# Mutating a nanobody against a LigA domain protein

The target was an extradiol ring-cleavage dioxygenase LigAB LigA subunit domain-containing protein from Chloroflexota.

Target sequence: MSVYAIHKLLWLSEEDSEFRARLQSDPEEAMKGFAFTAEEVQALRNGDVHTLHQWGVSNFLMRVMPMHGLFGMTNETYRERIGKESPRLQV

Starting nanobody, numbered sequentially along the chain: QVQLQESGGGLVQPGGSLRLSCAASGSILSDMDVGWYRQAPGKQRELVAAIDDEPFIMYADSVKGRFTISRDNAKNTVYLQMNSLKPEDTAVYYCTAFRSDTGRLYWGQGTQVTVSS

Structure prediction before any mutation:
């Protein structure tokens, strides 16, 4: 699996307001334009930033998810999912 | 309270260089993901460069090879070195900083860059 497509989606959601609106209103349809695996779709759909981080997705780009409410994310859910389960010493 | 202050903007000829600085008070930038945005009159803002703490560094295609983002933790400052400037680079440049553990995003006031002969 490659994080490039995930990074591209997140980058576009910041730079292209029409794509961002489509991603906000119909995320399943917006994701069809990308060659995502089932696991990637599931992680995005669930706002699973812990798994995305484990795969190597940039923290800076992931911030767009709660910032624009993508996949139902809020600042609170972002903090819950990225915080304790993403510490450097968890393993 | 976190405050970001940009500096280093100005008027420059095409082909020239500028170095933008983003200094922080009230927090440590080395613990934050930092980006530079720009906005030209009548256009949407554009993410230009980003640096996180691992570090991950990414640039917009329009500036790759000409702009360099860097961090000086001793000075609590992030820089954007802009070389080979073009009229198309004319914009207000904003420093941003993001704390992944809180989800908070902070913005500076912006600094004007004008590239004109």
């Amino acid at each position: 699996m490659s994080v490039y497509a995930i990074h591209k989606l997140l980058w576009l959601s910041e730079e292209d307001s029409e794509f961002r609106a489509r991603l906000q209103s119909d995320p399943e349809e917006a994701m069809k334009g990308f060659a995502f695996t089932a696991e990637e779709v599931q992680a995005l759909r669930n706002g699973d930033v812990h798994t995305l981080h484990q795969w190597g997705v940039s923290n800076f780009l992931m911030r767009v998810m709660p910032m624009h409410g993508l996949f139902g994310m809020t600042n609170e859910t972002y903090r819950e999912r990225i915080g304790k389960e993403s510490p450097r010493l968890q393993v | 309270q976190v405050q970001l202050q940009e500096s280093g903007g100005g008027l420059v000829q095409p082909g020239g260089s500028l170095r933008l600085s983003c200094a922080a008070s009230g927090s440590i930038l080395s613990d934050m993901d930092v980006g530079w945005y720009r906005q030209a009159p009548g256009k949407q803002r554009e993410l230009v460069a980003a640096i996180d703490d691992e570090p991950f560094i990414m640039y917009a295609d329009s500036v790759k090879g000409r702009f360099t983002i860097s961090r000086d933790n001793a000075k609590n400052t992030v820089y954007l070195q802009m070389n080979s400037l073009k009229p198309e680079d004319t914009a207000v440049y904003y420093c941003t900083a993001f704390r992944s553990d809180t989800g908070r995003l902070y913005w500076g006031q912006g600094t004007q860059v004008t590239v004109s002969s």

Every structure and change in binding described here was computed, and none was measured.

## Across the three CDR loops

The first candidate, Asp33Gly/Gly35His in CDR1, was predicted to bind worse than the starting sequence. It removed a negative charge and added a ring nearby. Neither design had a reliable placement on the target, so contacts could not explain the difference.

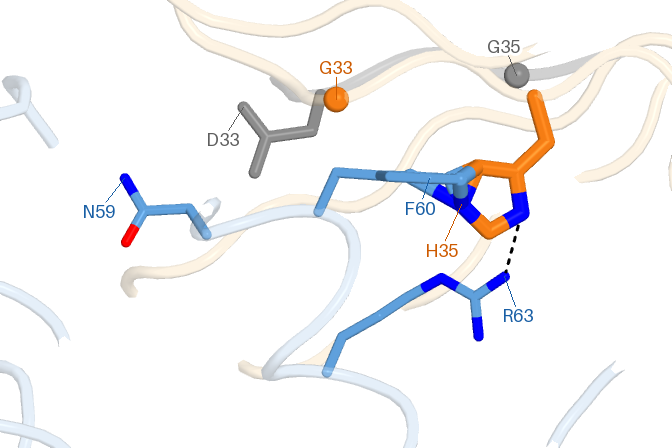
Asp33Gly/Gly35His with target Asn59, Phe60 and Arg63, showing old side chains in gray, new ones in orange and target residues in blue. The close-ups each come from a single predicted structure, whose polar contacts are dashed; the description keeps to bonds found in a majority of the models.

Phe56His/Gly103Ala left predicted binding about the same and was not kept. In CDR2, His56 grazed the target loop of Gly56, Val57 and Ser58, while Ala103 in CDR3 rested against target Asn75.

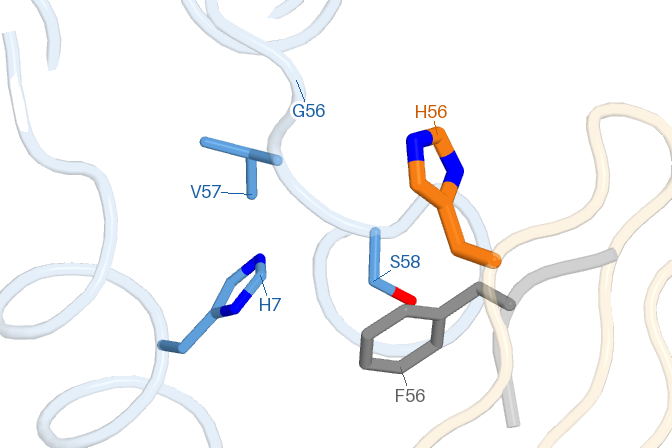
Phe56His with target His7, Gly56, Val57 and Ser58.

Met58Tyr/Thr102Gln was less likely to bind, by the model. With an aromatic ring in CDR2 and a longer polar side chain in CDR3, the nanobody's placement remained uncertain.

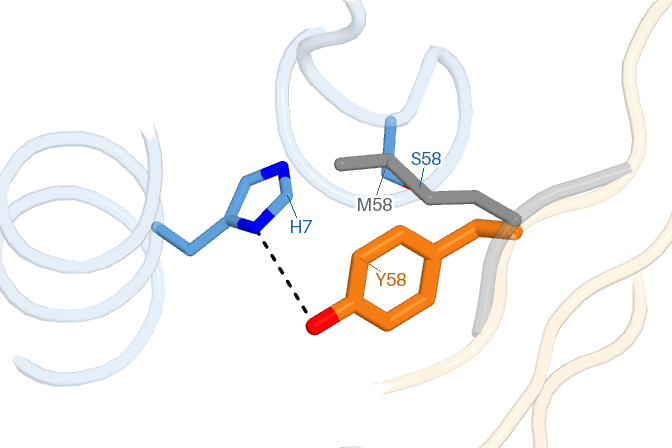
Met58Tyr with target His7 and Ser58, the old binder overlaid on the new pose.

Asp52Arg/Leu105Arg was predicted to bind more weakly. It reversed a charge in CDR2 and replaced a hydrophobic CDR3 residue with a charged one, without producing a dependable interface.

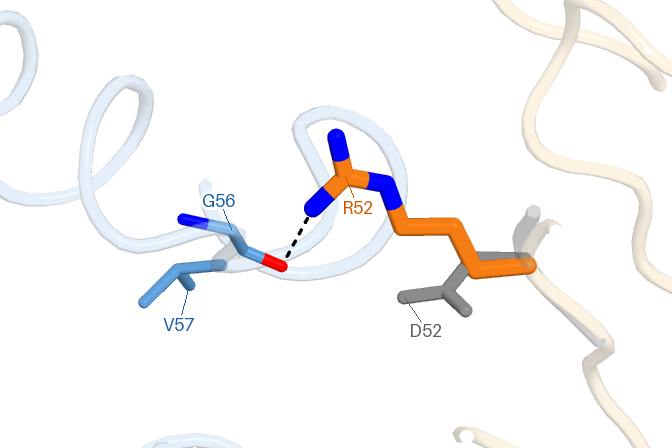
Asp52Arg with target Gly56 and Val57, the old binder overlaid on the new pose.

## Position 33 in CDR1 and position 58 in CDR2

Asp33Arg was predicted to destabilize the complex. This CDR1 charge reversal gave no trustworthy contacts to interpret.

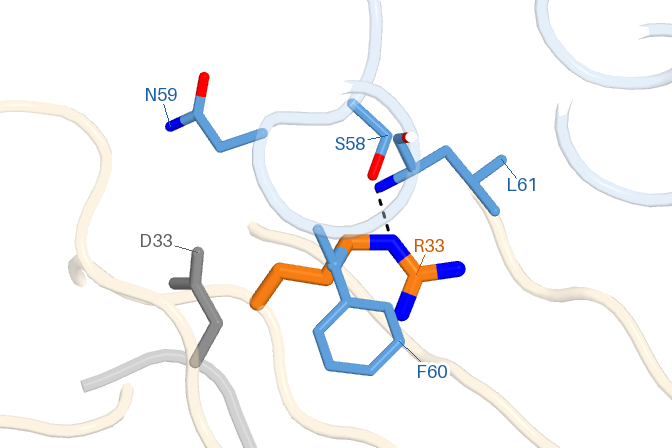
Asp33Arg with target Ser58, Asn59, Phe60 and Leu61.

For Asp33Ile/Ser100Lys, the model predicted worse binding. A branched hydrophobic residue in CDR1 and a positive charge in CDR3 left the docking unresolved.

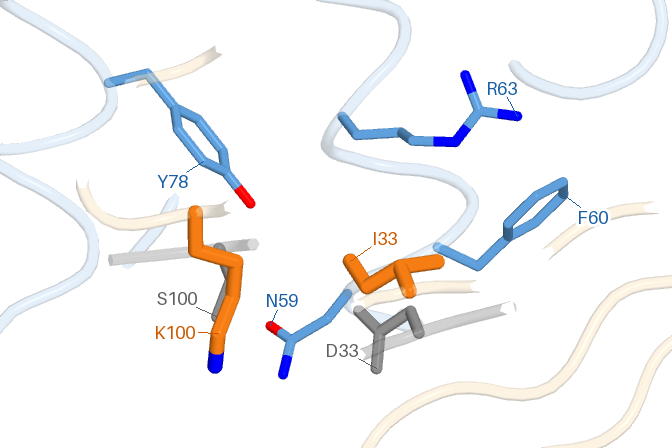
Asp33Ile/Ser100Lys with target Asn59, Phe60, Arg63 and Tyr78.

Asp33Ile alone was also predicted to bind worse, again without a clear placement. Glycine, arginine and isoleucine had now all appeared at position 33 in poorer candidates, suggesting that the aspartate was useful.

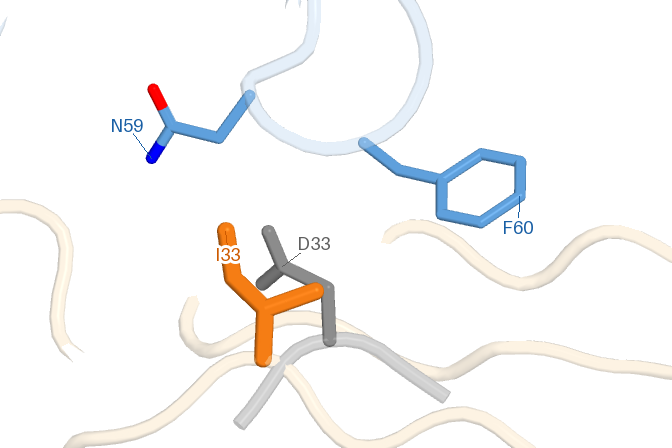
Asp33Ile with target Asn59 and Phe60.

Met58Phe made binding less likely, by the model. It exchanged a flexible CDR2 side chain for a rigid ring, but the complex was too uncertain to show why that hurt.

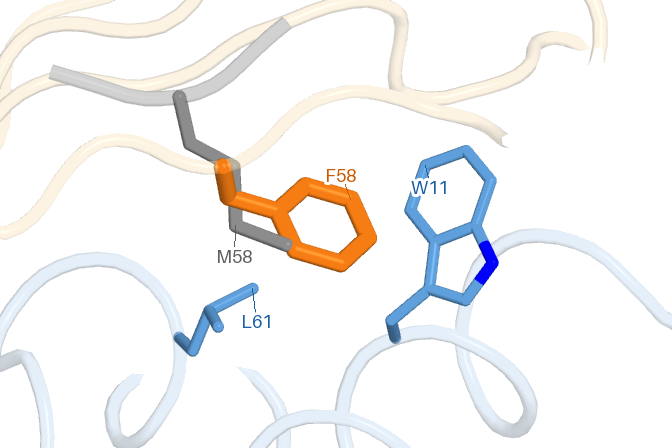
Met58Phe with target Trp11 and Leu61.

## CDR3 and CDR1

Gly103Phe was predicted to bind more tightly and became the parent sequence. The nanobody now had a defined placement, with the CDR3 ring nestled among the target's helical residues Arg63, Pro66, Met67, Asn75, Tyr78 and Arg79. Proline, methionine, tyrosine and the nonpolar stems of arginines offer good surfaces for a phenyl ring. Phenylalanine probably supplied an anchor that glycine, with no side chain, could not.

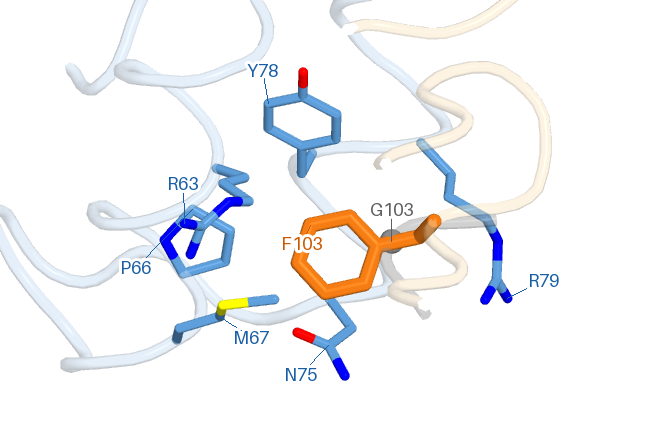
Gly103Phe with target Arg63, Pro66, Met67, Asn75, Tyr78 and Arg79.

Val34Leu/Asp101Ser was predicted to stabilize the complex, and both mutations were carried forward. Their own contacts did not explain the gain: CDR1 residue 34 only brushed target Phe60 before and after, and CDR3 residue 101 made no lasting contact in either form.

Elsewhere, binder Asp52 gained a hydrogen bond to the backbone of target Asn59, and binder Glu54 met target Arg88. Binder Asp33 lost its hydrogen bond to the backbone of target Phe60. The benefit may have come indirectly, through the way the loops sat.

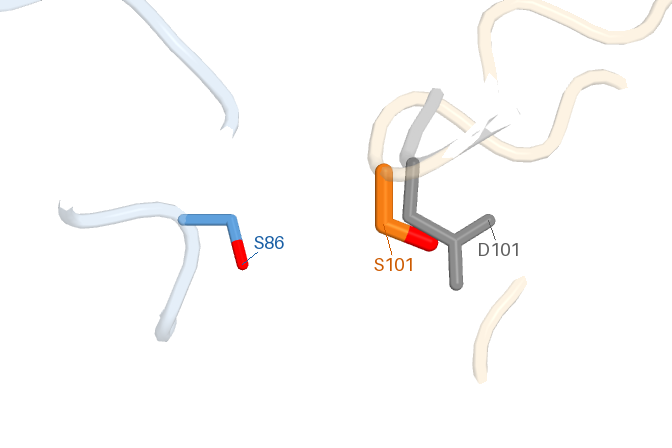
Asp101Ser with target Ser86.

## Aromatic positions and their neighbors

Phe56His/Ile57Thr in CDR2 was predicted to bind far more weakly than the parent sequence. Phe56 had lain against target His7, Ser58 and Leu61, whereas His56 found no stable partner. Residue 57 had none before or after. Binder Asp52 also lost its hydrogen bond to target Ser58. Giving up the phenyl ring's contacts with little in return may have been costly, though the threonine could have contributed.

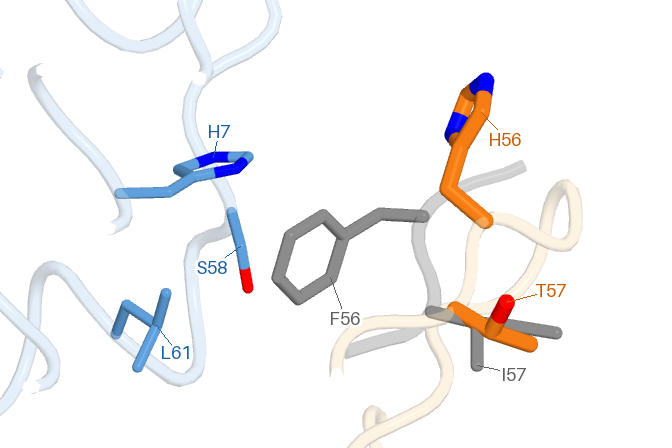
Phe56His/Ile57Thr with target His7, Ser58 and Leu61.

The model predicted worse binding for Asp33Ala/Phe98Tyr. Ala33 still touched target Phe60 but could not keep the aspartate's salt bridge to target Arg88. In CDR3, Tyr98 retained the phenylalanine's contacts with target Phe60 and Arg63 while losing Asn59 and Tyr78. Either the missing charge or the added hydroxyl could have been responsible.

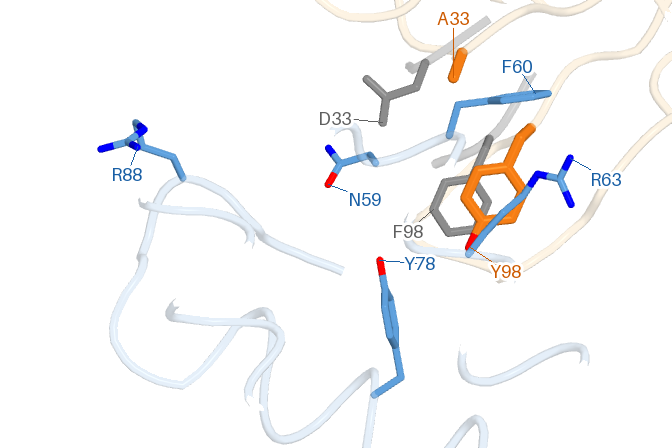
Asp33Ala/Phe98Tyr with target Asn59, Phe60, Arg63, Tyr78 and Arg88.

Leu34Trp/Tyr59Asp was less likely to bind, by the model. Despite its bulk, Trp34 only skimmed target Phe60, as leucine had. In CDR2, Asp59 remained at the fringe of target Trp11, like the tyrosine before it. These contacts explained little, although binder Asp52 lost its hydrogen bond to the backbone of target Asn59.

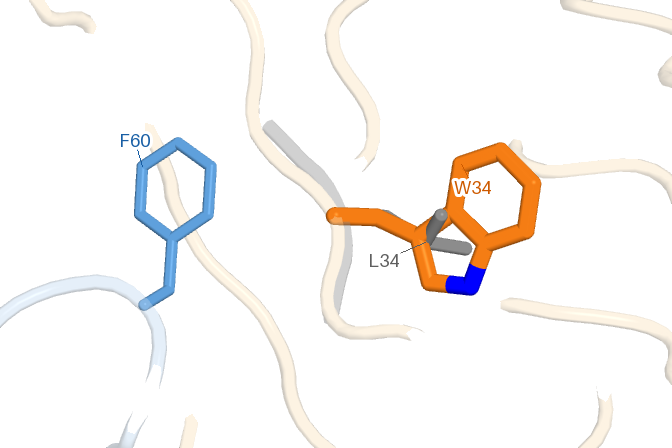
Leu34Trp with target Phe60.

Phe98Ala/Ser100Asn in CDR3 was predicted to destabilize the complex greatly. Phe98 had spanned target Asn59, Phe60, Arg63 and Tyr78, and Ser100 had touched target Asn59. After the change, the model could no longer place the nanobody reliably. Removing such a well-surrounded ring was a plausible cause, but the two mutations were not tried separately.

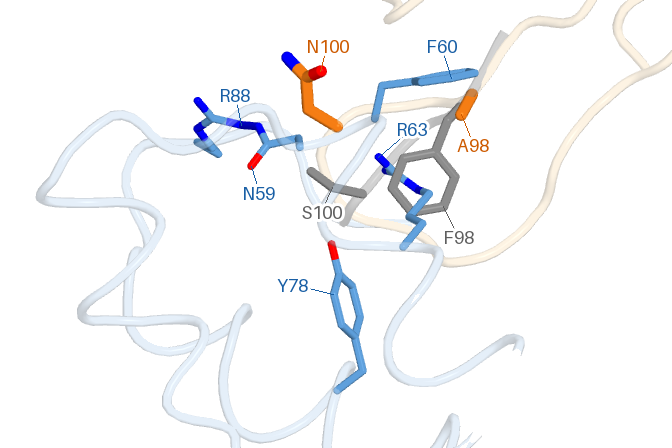
Phe98Ala/Ser100Asn with target Asn59, Phe60, Arg63, Tyr78 and Arg88.

Phe56Leu/Phe103Tyr was predicted to bind much worse. The smaller Leu56 kept contact with target His7 but lost Ser58 and Leu61. Of the target patch that had surrounded Phe103, Tyr103 reached only Tyr78. A hydroxyl needs both room and a hydrogen-bond partner, which this site may not have offered, though the leucine could share the blame.

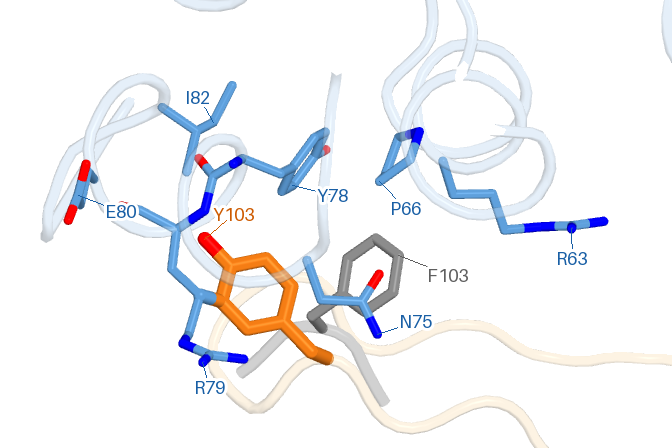
Phe103Tyr with target Arg63, Pro66, Asn75, Tyr78, Arg79, Glu80 and Ile82.

## CDR2 and target residues 53 to 59

Phe56His/Met58Phe was predicted to bind more tightly and became the parent sequence. Where Phe56 had lain against target His7, Ser58 and Leu61, His56 settled along target His53, Gly56, Val57 and Ser58. It formed hydrogen bonds with target His53 and the backbones of target His53 and Val57, while its own backbone bonded to target Ser58.

Binder Met58 had touched target His7, Lys8 and Trp11, and Phe58 now met target His7, Trp11 and Leu61. A close approach between the like charges of binder Glu46 and target Glu15 also disappeared.

Neither mutation had been part of an improved candidate before. Here they may have complemented each other, with Phe58 taking over the hydrophobic contact at target Leu61 while histidine's polar ring engaged the exposed backbone. The parent sequence had also changed since Met58Phe was tried alone, so this remained an inference.

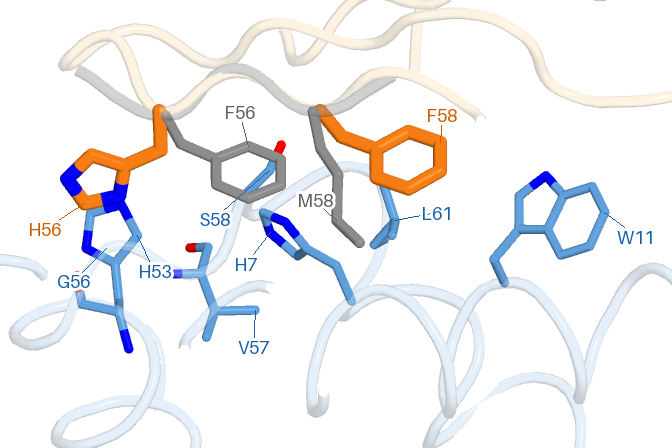
Phe56His/Met58Phe with target His7, Trp11, His53, Gly56, Val57, Ser58 and Leu61, the old binder overlaid on the new pose.

Asp52Glu/Asp53Lys was far less likely to bind, by the model. Glu52 preserved the aspartate's hydrogen bonds to target His53 and the backbone of target Asn59, and added another to target Ser58. Lys53, however, lost the aspartate's salt bridge to target Lys84 and only grazed target Asn59. Framework Tyr37 also lost its hydrogen bond to target Glu14. Reversing the charge opposite a lysine seemed the likelier problem, although the longer glutamate may have shifted the fit too.

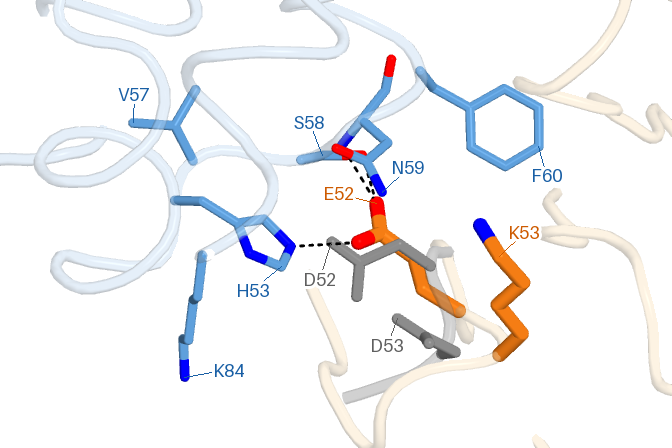
Asp52Glu/Asp53Lys with target His53, Val57, Ser58, Asn59, Phe60 and Lys84.

## What the target wants from a binder

The best design carried Val34Leu/Phe56His/Met58Phe/Asp101Ser/Gly103Phe. It was predicted to bind far better than the start, with a confidently modelled interface.

Final sequence: QVQLQESGGGLVQPGGSLRLSCAASGSILSDMDLGWYRQAPGKQRELVAAIDDEPHIFYADSVKGRFTISRDNAKNTVYLQMNSLKPEDTAVYYCTAFRSSTFRLYWGQGTQVTVSS

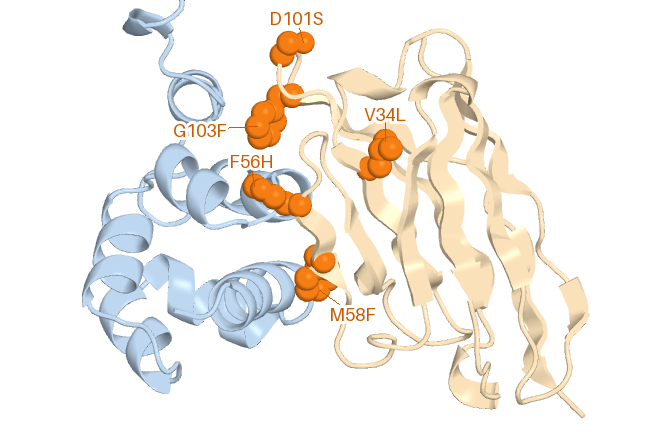
The whole final complex, with the target in pale blue, the binder in pale orange and side chains that differ from the start as orange spheres.

The predictions favored phenylalanine at two CDR3 positions. Binder Phe103, the only mutation that helped on its own, lay against target Pro66, Met67, Asn75 and Tyr78, while binder Phe98 covered target Phe60 and Arg63. Target Phe60 was a hub, also touched by binder Asp33, Tyr37, Leu47, Ala50, Thr96 and Leu105.

In CDR2, the model favored pairing a hydrogen-bonding His56 at the target's Gly56 to Ser58 loop with a hydrophobic Phe58 against target His7, Trp11 and Leu61. It also favored keeping binder Asp52 for hydrogen bonds to target His53 and Asn59, and binder Asp53 opposite target Lys84.

The framework contributed as well, although these positions were never varied. Binder Tyr37 bonded to target Glu14 and Arg63, binder Leu47 met target Trp11 and Leu61, and binder Asp61 formed a salt bridge with target Lys8.

The predictions argued against replacing binder Asp33. With less certainty, because the mutations came in pairs, they also disfavored a positive charge at binder position 52 or 53, a small residue at 98, tyrosine at 98 or 103, and giving up Phe56 without a phenylalanine at 58.